# Mutations in a minibinder against a YbjN domain-containing protein

The starting design is a 74-residue minibinder modelled against a YbjN domain-containing protein from the Terrabacteria group. All effects described here are computational: structures and outcomes alike are predicted, not measured.

Target sequence: MDEMQETVEHQRCIELSKYFREQGIPNKLIDGTDVFYICVGNVSWGEQEFYIDLNDSTCVSISTLLIVGTDDVPRETMLEACNRINQNRKWHKASLYEETHGVINLEVSVPIVSEGWEYISFVLVKTFMGGTEKAYHIARDVIEG

Starting binder sequence: MSAAEEAELEYEDQIRTPLIARFARRHAAKTGNTVEIVGLSVVIFDPEGREVVRIPAEDLRGSNGNNVPVYRLN

Here is the predicted structure of the unmutated complex.
């Protein structure tokens, strides 16, 4: 028997995924991981995928990959964009996605300090997902000069 | 193949597949499993080297009913 489904981390992933579905937020578990994702359709650049990761028993992490530049953008400019996001957004840790140029990883981790998902889901949806529009435009402003 | 299909494959190859592999590696670290990228799939092997999970790229953005409905923020 495969034990992946029995860890507390994976059980929490299933629970939070279910909680989001009950709240009317469609999402999909990714087999072989402790992650589910949400596709948001009303960002100014179209659609954005957000990944919620329960791999760590102490926190819930959310991340997204912003495609903000092309191969022509110097690495130093991409690092400046990350720095500007970090200076201006309290809930969006920005770093380069090293697998692919022109891409910024945004991430935050929220401690699991109580039973229930109400406050964690509010932070993830309203604060992180809702604030990604501003982070995107901060990066674009830096890239456009 | 159409230009739109080529762009989707590039996004899968360059953006999504490496990210999924990272998530799979975090999970696998708890069990001694290993993770490899095979084409556009993320494949998980047990400690004996047997394939136990295969995550094809289309599971996340499938054209055949695997898509998650889009959520609209308020």
């Amino acid at each position: 028997m495969d034990e992946m489904q029995e860890t507390v981390e994976h059980q929490r992933c299933i629970e939070l995924s279910k909680y989001f579905r009950e709240q009317g937020i469609p999402n999909k578990l990714i087999d072989g991981t402790d992650v589910f994702y949400i596709c948001v359709g009303n960002v100014s650049w179209g659609e954005q995928e957000f990944y919620i990761d329960l791999n760590d028993s102490t926190c819930v992490s959310i991340s997204t990959l912003l495609i903000v530049g092309t191969d022509d953008v110097p690495r130093e400019t991409m690092l400046e964009a990350c720095n500007r996001i970090n200076q201006n957004r309290k809930w969006h840790k920005a770093s380069l996605y090293e697998e692919t140029h022109g891409v910024i990883n945004l991430e935050v981790s929220v401690p699991i300090v109580s039973e229930g998902w109400e406050y964690i889901s509010f932070v993830l949806v309203k604060t992180f997902m809702g604030g990604t529009e501003k982070a995107y435009h901060i990066a674009r402003d830096v890239i456009e000069g | 193949m159409s230009a739109a299909e080529e762009a989707e494959l590039e996004y899968e190859d360059q953006i999504r597949t490496p990210l999924i592999a990272r998530f799979a590696r975090r999970h696998a670290a708890k069990t001694g499993n290993t993770v490899e990228i095979v084409g556009l799939s993320v494949v998980i092997f047990d400690p004996e080297g047997r394939e136990v999970v295969r995550i094809p790229a289309e599971d996340l953005r499938g054209s055949n009913g695997n898509n998650v409905p889009v959520y609209r923020l308020n």

The binder's first helix lies across target strands and their neighbouring loops. Binder Ile15, Leu19 and Phe23 cover a patch that includes target Val35, Tyr51 and Leu65, while binder Arg26, His27 and Lys30 face an acidic edge formed by Glu9, Asp34 and Asp53. The binder's strands touch the target loop from Ile30 to Gly32, and its C-terminal tail runs alongside target Cys39 to Asn42.

Every mutation is in the binder. Each mutant is built on, and compared with, the parent sequence, meaning the best design so far.

## I15Y and P18Y

Predicted affinity following I15Y and P18Y is essentially unchanged. In the binder's helix, Tyr15 gives up isoleucine's contact with target Leu65, reaches Ile67 and Val103, and keeps the backbone hydrogen bond to Tyr97. Tyr18 rests on target Glu99, as proline does. The larger rings seem to redistribute packing without improving it, and neither is kept.

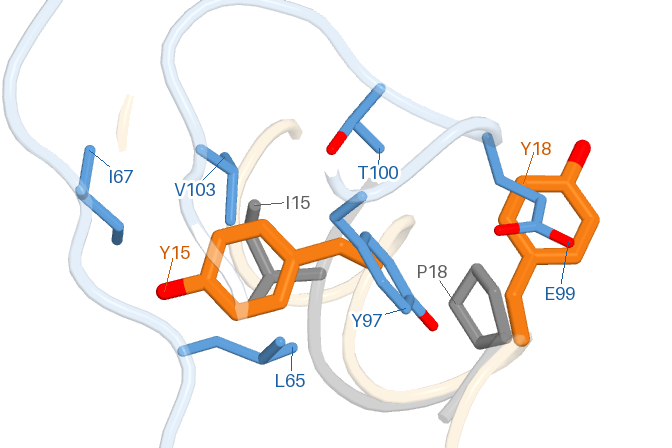
I15Y and P18Y near target Leu65, Ile67, Tyr97 and Glu99, with old side chains in gray, new ones in orange and target residues in blue. Each close-up shows one of several predicted models, with close polar atoms joined by dashes; the discussion ignores those that don't recur across predictions.

## N67D

N67D is expected to leave the complex about as stable as before. Neither asparagine nor aspartate at this binder loop position holds a steady contact with the target, so the new charge has no evident partner. The parent sequence stays.

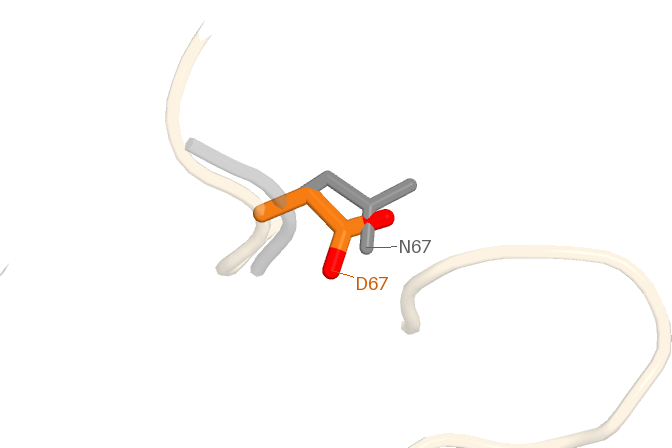
N67D, with no target residue close enough to be drawn.

## Y71F

Y71F probably leaves the binder holding the target just as tightly. Like tyrosine, the tail's Phe71 sits against target Ile25, Pro26, Ile38 and Met129, and its backbone pairs with those of Cys39 and Gly41. The hydroxyl appears dispensable, with ring and backbone doing the work. Tyr71 is retained.

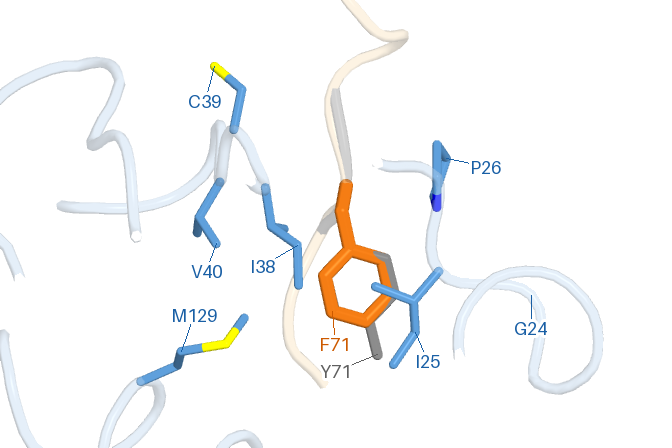
Y71F among target Ile25, Pro26, Ile38 and Met129.

## P18N and A24K

The P18N and A24K mutant is predicted to perform worse than the parent sequence. Asn18 still touches target Glu99, and Lys24, replacing an alanine that only grazes Gly32 and Thr33, hydrogen-bonds to the backbone of target Asp31. However, binder Phe23 and Ile44 lose their contacts with that loop, and Ile15 loses its bond to target Tyr97. Lysine may crowd the loop, but the two effects cannot be separated. Both mutations are dropped.

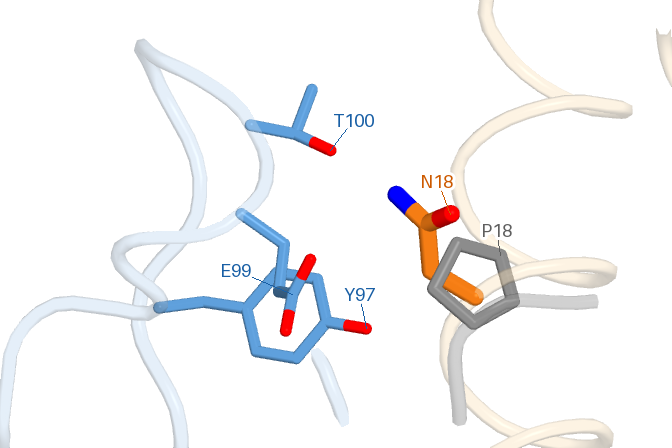
P18N beside target Tyr97, Glu99 and Thr100.

## V70E

The binder with V70E should bind about as avidly as the parent sequence. Valine and glutamate both lie against target Gly41, and the carboxylate finds no salt bridge. This tail position seems to ask little of its side chain, and Val70 stays.

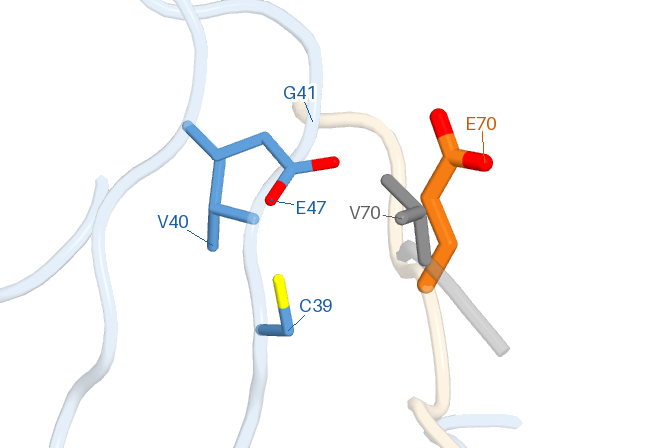
V70E near target Cys39, Val40, Gly41 and Glu47.

## I15E

Modelled affinity after I15E comes out about the same. Glu15 leaves target Leu65, touches Ile67 and Val103, and adds a hydrogen bond to Thr100 while preserving the backbone bond to Tyr97. Since tyrosine is also accommodated here, the position likely sits at a forgiving edge of the hydrophobic patch. The mutation is not kept.

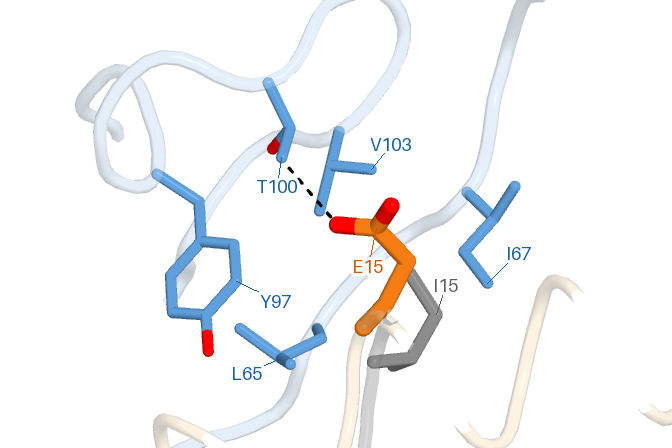
I15E near target Leu65, Ile67, Tyr97, Thr100 and Val103.

## V68P

V68P is expected to strengthen the complex. Pro68 keeps valine's contacts with target Pro26, Asn27 and Tyr37 and adds Lys28, while neighbouring binder Asn67 gains a hydrogen bond to Tyr37. Proline restricts the backbone, so it may hold the loop in a shape that fits this surface. The mutant becomes the parent sequence.

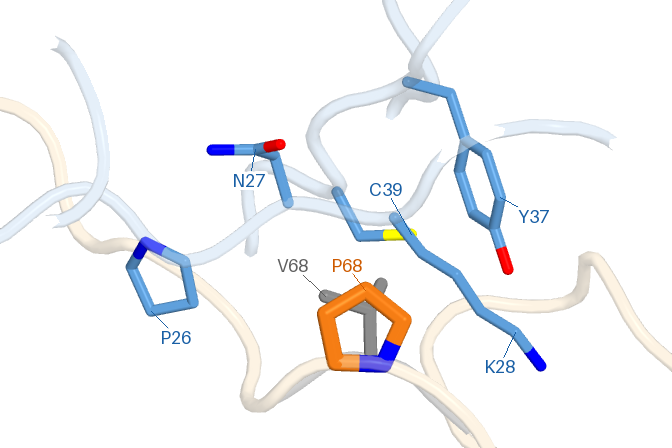
V68P against target Pro26, Asn27, Lys28 and Tyr37.

## N67D

N67D, now made next to Pro68, probably leaves the binder holding the target less tightly. Aspartate preserves asparagine's hydrogen bond to target Tyr37 but puts a negative charge close to Glu49, and binder Leu60 loses contact with target Ile30. With the loop now engaged, repulsion could explain a cost that the starting design escapes. The mutant is set aside.

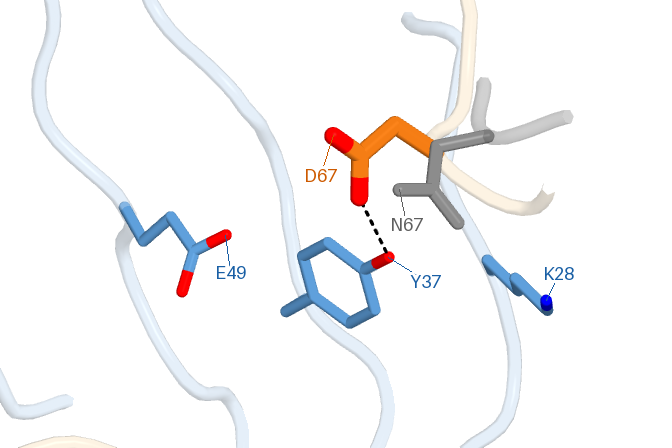
N67D near target Lys28, Tyr37 and Glu49.

## E12R and N67D

The E12R and N67D mutant is predicted to outperform the parent sequence. In the helix, Arg12 settles against target Ile67, which glutamate hardly reaches. Binder Asp67 now forms a salt bridge with target Lys28 and bonds to Tyr37 through a backbone contact, with no close approach to Glu49.

Since N67D alone is unfavourable in this parent sequence, E12R makes the difference, although it is never tested by itself. Arginine's long side chain can cover a hydrophobic residue, and its charge may suit this acidic target. The contacts do not explain why Asp67 changes partners. Both mutations join Pro68 in the new parent sequence.

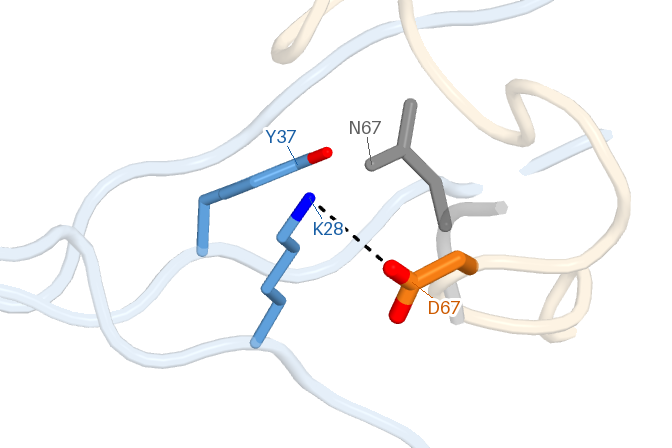
N67D beside target Lys28 and Tyr37.

## H27A and G62W

With H27A and G62W, the binder should be about as avid as the parent sequence. Ala27 retains only target Thr33, giving up histidine's packing against Gly32 and Asp34 and its hydrogen bond to Asp34. In the loop, Trp62 trades glycine's backbone bond to target Glu49 for broad contact with Asn27, Lys28 and Tyr37 through Cys39. A gain may offset a loss, or both may matter little. Neither is kept.

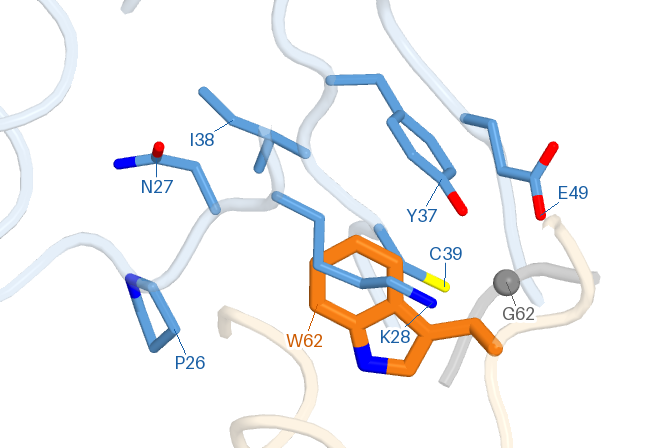
G62W near target Asn27, Lys28, Tyr37, Ile38 and Cys39.

## R26V and K30R

Computed affinity following R26V and K30R is lower. Val26 still touches target Asn55 but cannot form arginine's salt bridge with Asp53. Arg30 preserves lysine's interactions and adds a salt bridge with target Glu9. Farther along the helix, binder Tyr11 and Arg12 both come off target Ile67. The missing Asp53 pairing is a plausible cause, though neither mutation is isolated, and both are dropped.

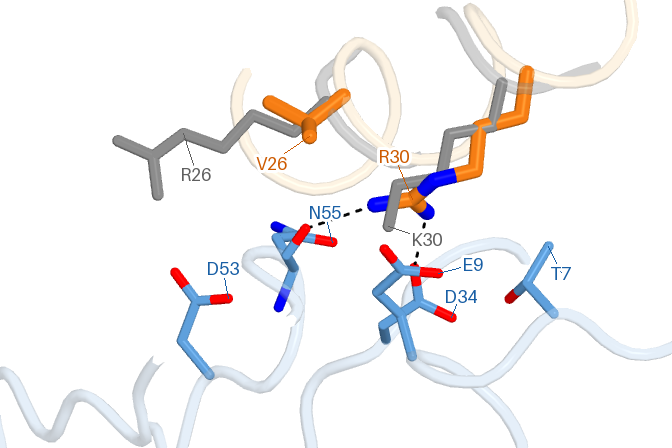
K30R and R26V facing target Glu9, Asp34, Asp53 and Asn55.

## L19E

L19E is expected to weaken the complex greatly. Leucine in the binder's helix nestles among target Tyr51, Leu65 and Tyr97, whereas glutamate keeps only the Leu65 contact and the backbone bond to Tyr97. Binder Arg12 also leaves target Ile67. Placing a carboxylate in this nonpolar patch likely costs both packing and hydration, in contrast to the tolerance one turn away at position 15. Leu19 stays.

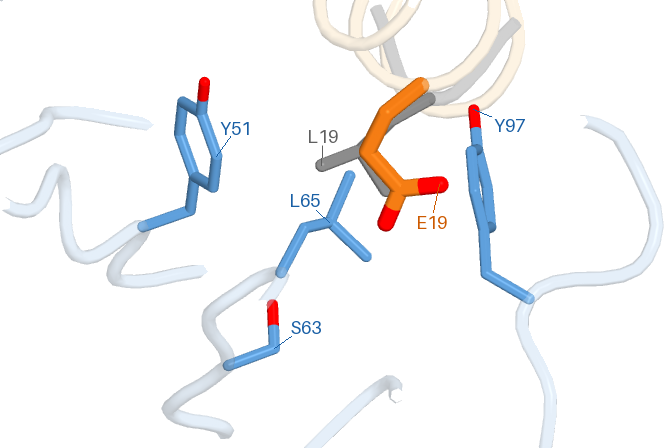
L19E among target Tyr51, Ser63, Leu65 and Tyr97.

## H27F and K30L

H27F with K30L probably leaves the binder holding the target far less tightly. Phe27 extends to target Met4 and His10 but lacks histidine's hydrogen bond to Asp34. Leu30 makes no steady contact, forfeiting lysine's salt bridge to Asp34, its packing against Glu9 and its bond to the Asn55 backbone. Target Asp34 thus loses both polar partners. The milder result with H27A points toward Lys30, but the bulk of Phe27 could also contribute. Neither is kept.

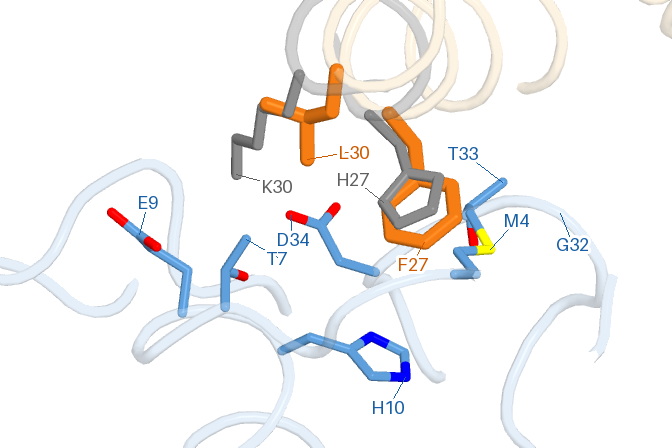
H27F and K30L near target Met4, Glu9, His10 and Asp34.

## L60M

The L60M mutant is predicted to perform on par with the parent sequence. From the binder's loop, methionine covers target Ile30 and Tyr37 just as leucine does. Either flexible hydrophobic side chain seems adequate, and Leu60 remains.

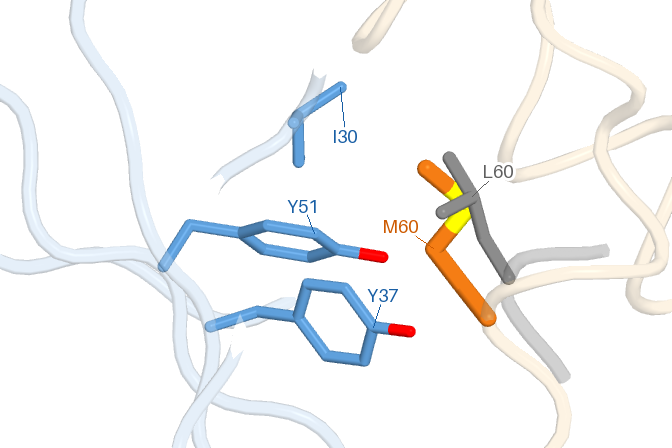
L60M beside target Ile30, Tyr37 and Tyr51.

## L73M

The binder with L73M should match the parent sequence in binding strength. Met73 keeps the tail's contacts with target Val40 and Met129 and the backbone bond to Asn42, and also reaches Gly130. That extra reach brings no evident benefit, so Leu73 stays.

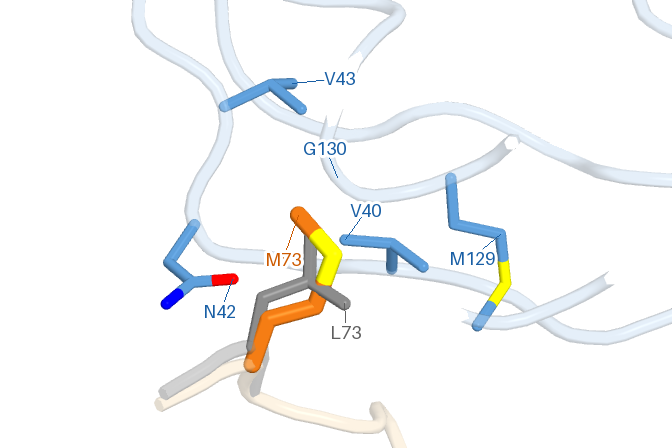
L73M near target Val40, Asn42, Met129 and Gly130.

## L19F and R26E

Predicted affinity after L19F and R26E turns out lower. Phe19 keeps leucine's contacts with target Tyr51, Leu65 and Tyr97, while Glu26 replaces the salt bridge to target Asp53 with a close pairing of negative charges. Repulsion is the simpler explanation and agrees with the decline in the R26V mutant, but a cost from the larger ring cannot be excluded. Both are dropped.

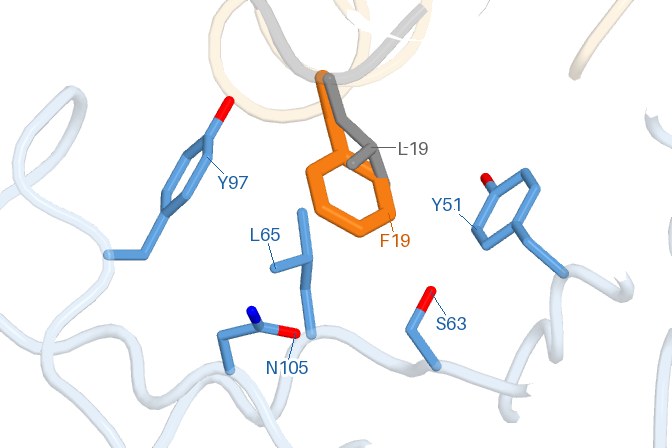
L19F among target Tyr51, Ser63, Leu65 and Tyr97.

## Y11F and A24L

Y11F with A24L is expected to weaken the complex greatly. Phe11 has no steady contact where tyrosine rests on target Ile67, and Leu24 presses against target Thr33, which alanine only brushes. Binder Arg12 also loses Ile67, while Ile15 and Leu19 lose their packing against target Tyr97. Extra bulk at position 24 may shift the helix, as it might with lysine, but the missing hydroxyl could matter too. The parent sequence stands.

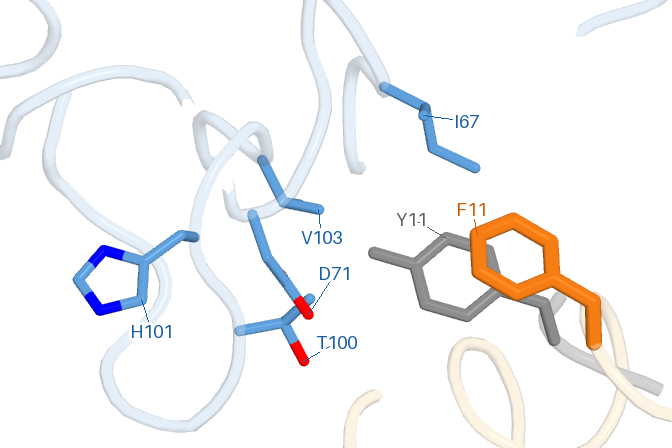
Y11F near target Ile67, Asp71, Thr100, His101 and Val103.

## The resulting design

The best design carries E12R, N67D and V68P, and is predicted to bind far better than the starting design, with a confidently modelled interface.

Final binder sequence: MSAAEEAELEYRDQIRTPLIARFARRHAAKTGNTVEIVGLSVVIFDPEGREVVRIPAEDLRGSNGNDPPVYRLN

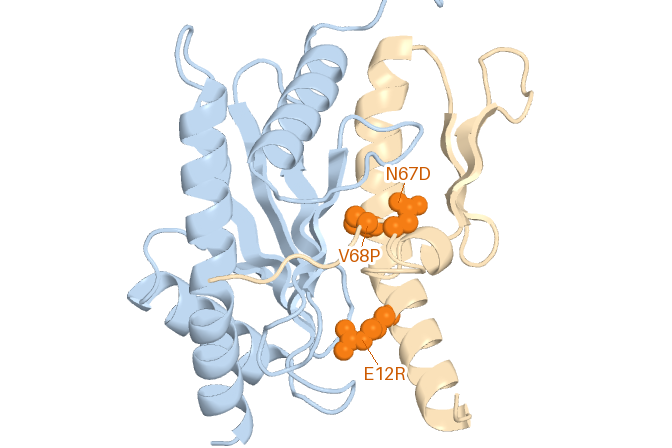
The whole final complex, with the target in pale blue, the binder in pale orange and side chains that differ from the start as orange spheres.

## What this target wants from a binder

Along the helix, the predictions favor a hydrophobic residue at binder position 19, against target Tyr51, Leu65 and Tyr97. Glutamate there is the most damaging single mutation. Phe23 extends this packing but is untested. At the acidic edge, the models favor positive side chains at 26 and 30, facing target Asp53 and Asp34. Tyr11 and Arg12 over target Ile67, and a small residue at 24, are also worth preserving. The evidence for positions 11, 24, 26 and 30 comes only from paired mutations.

In the loop and tail, the predictions favor Pro68 against target Pro26 to Lys28 and Tyr37. Asp67 is favored only alongside Arg12, where it pairs with target Lys28. Either aromatic residue tried serves at 71, leucine or methionine serves at 60 and 73, and positions 15 and 70 tolerate a charge.

The models argue against burying a charge at 19, stripping polar partners from target Asp34, adding bulk at 24, and placing acidic side chains next to target Glu49 or Asp53.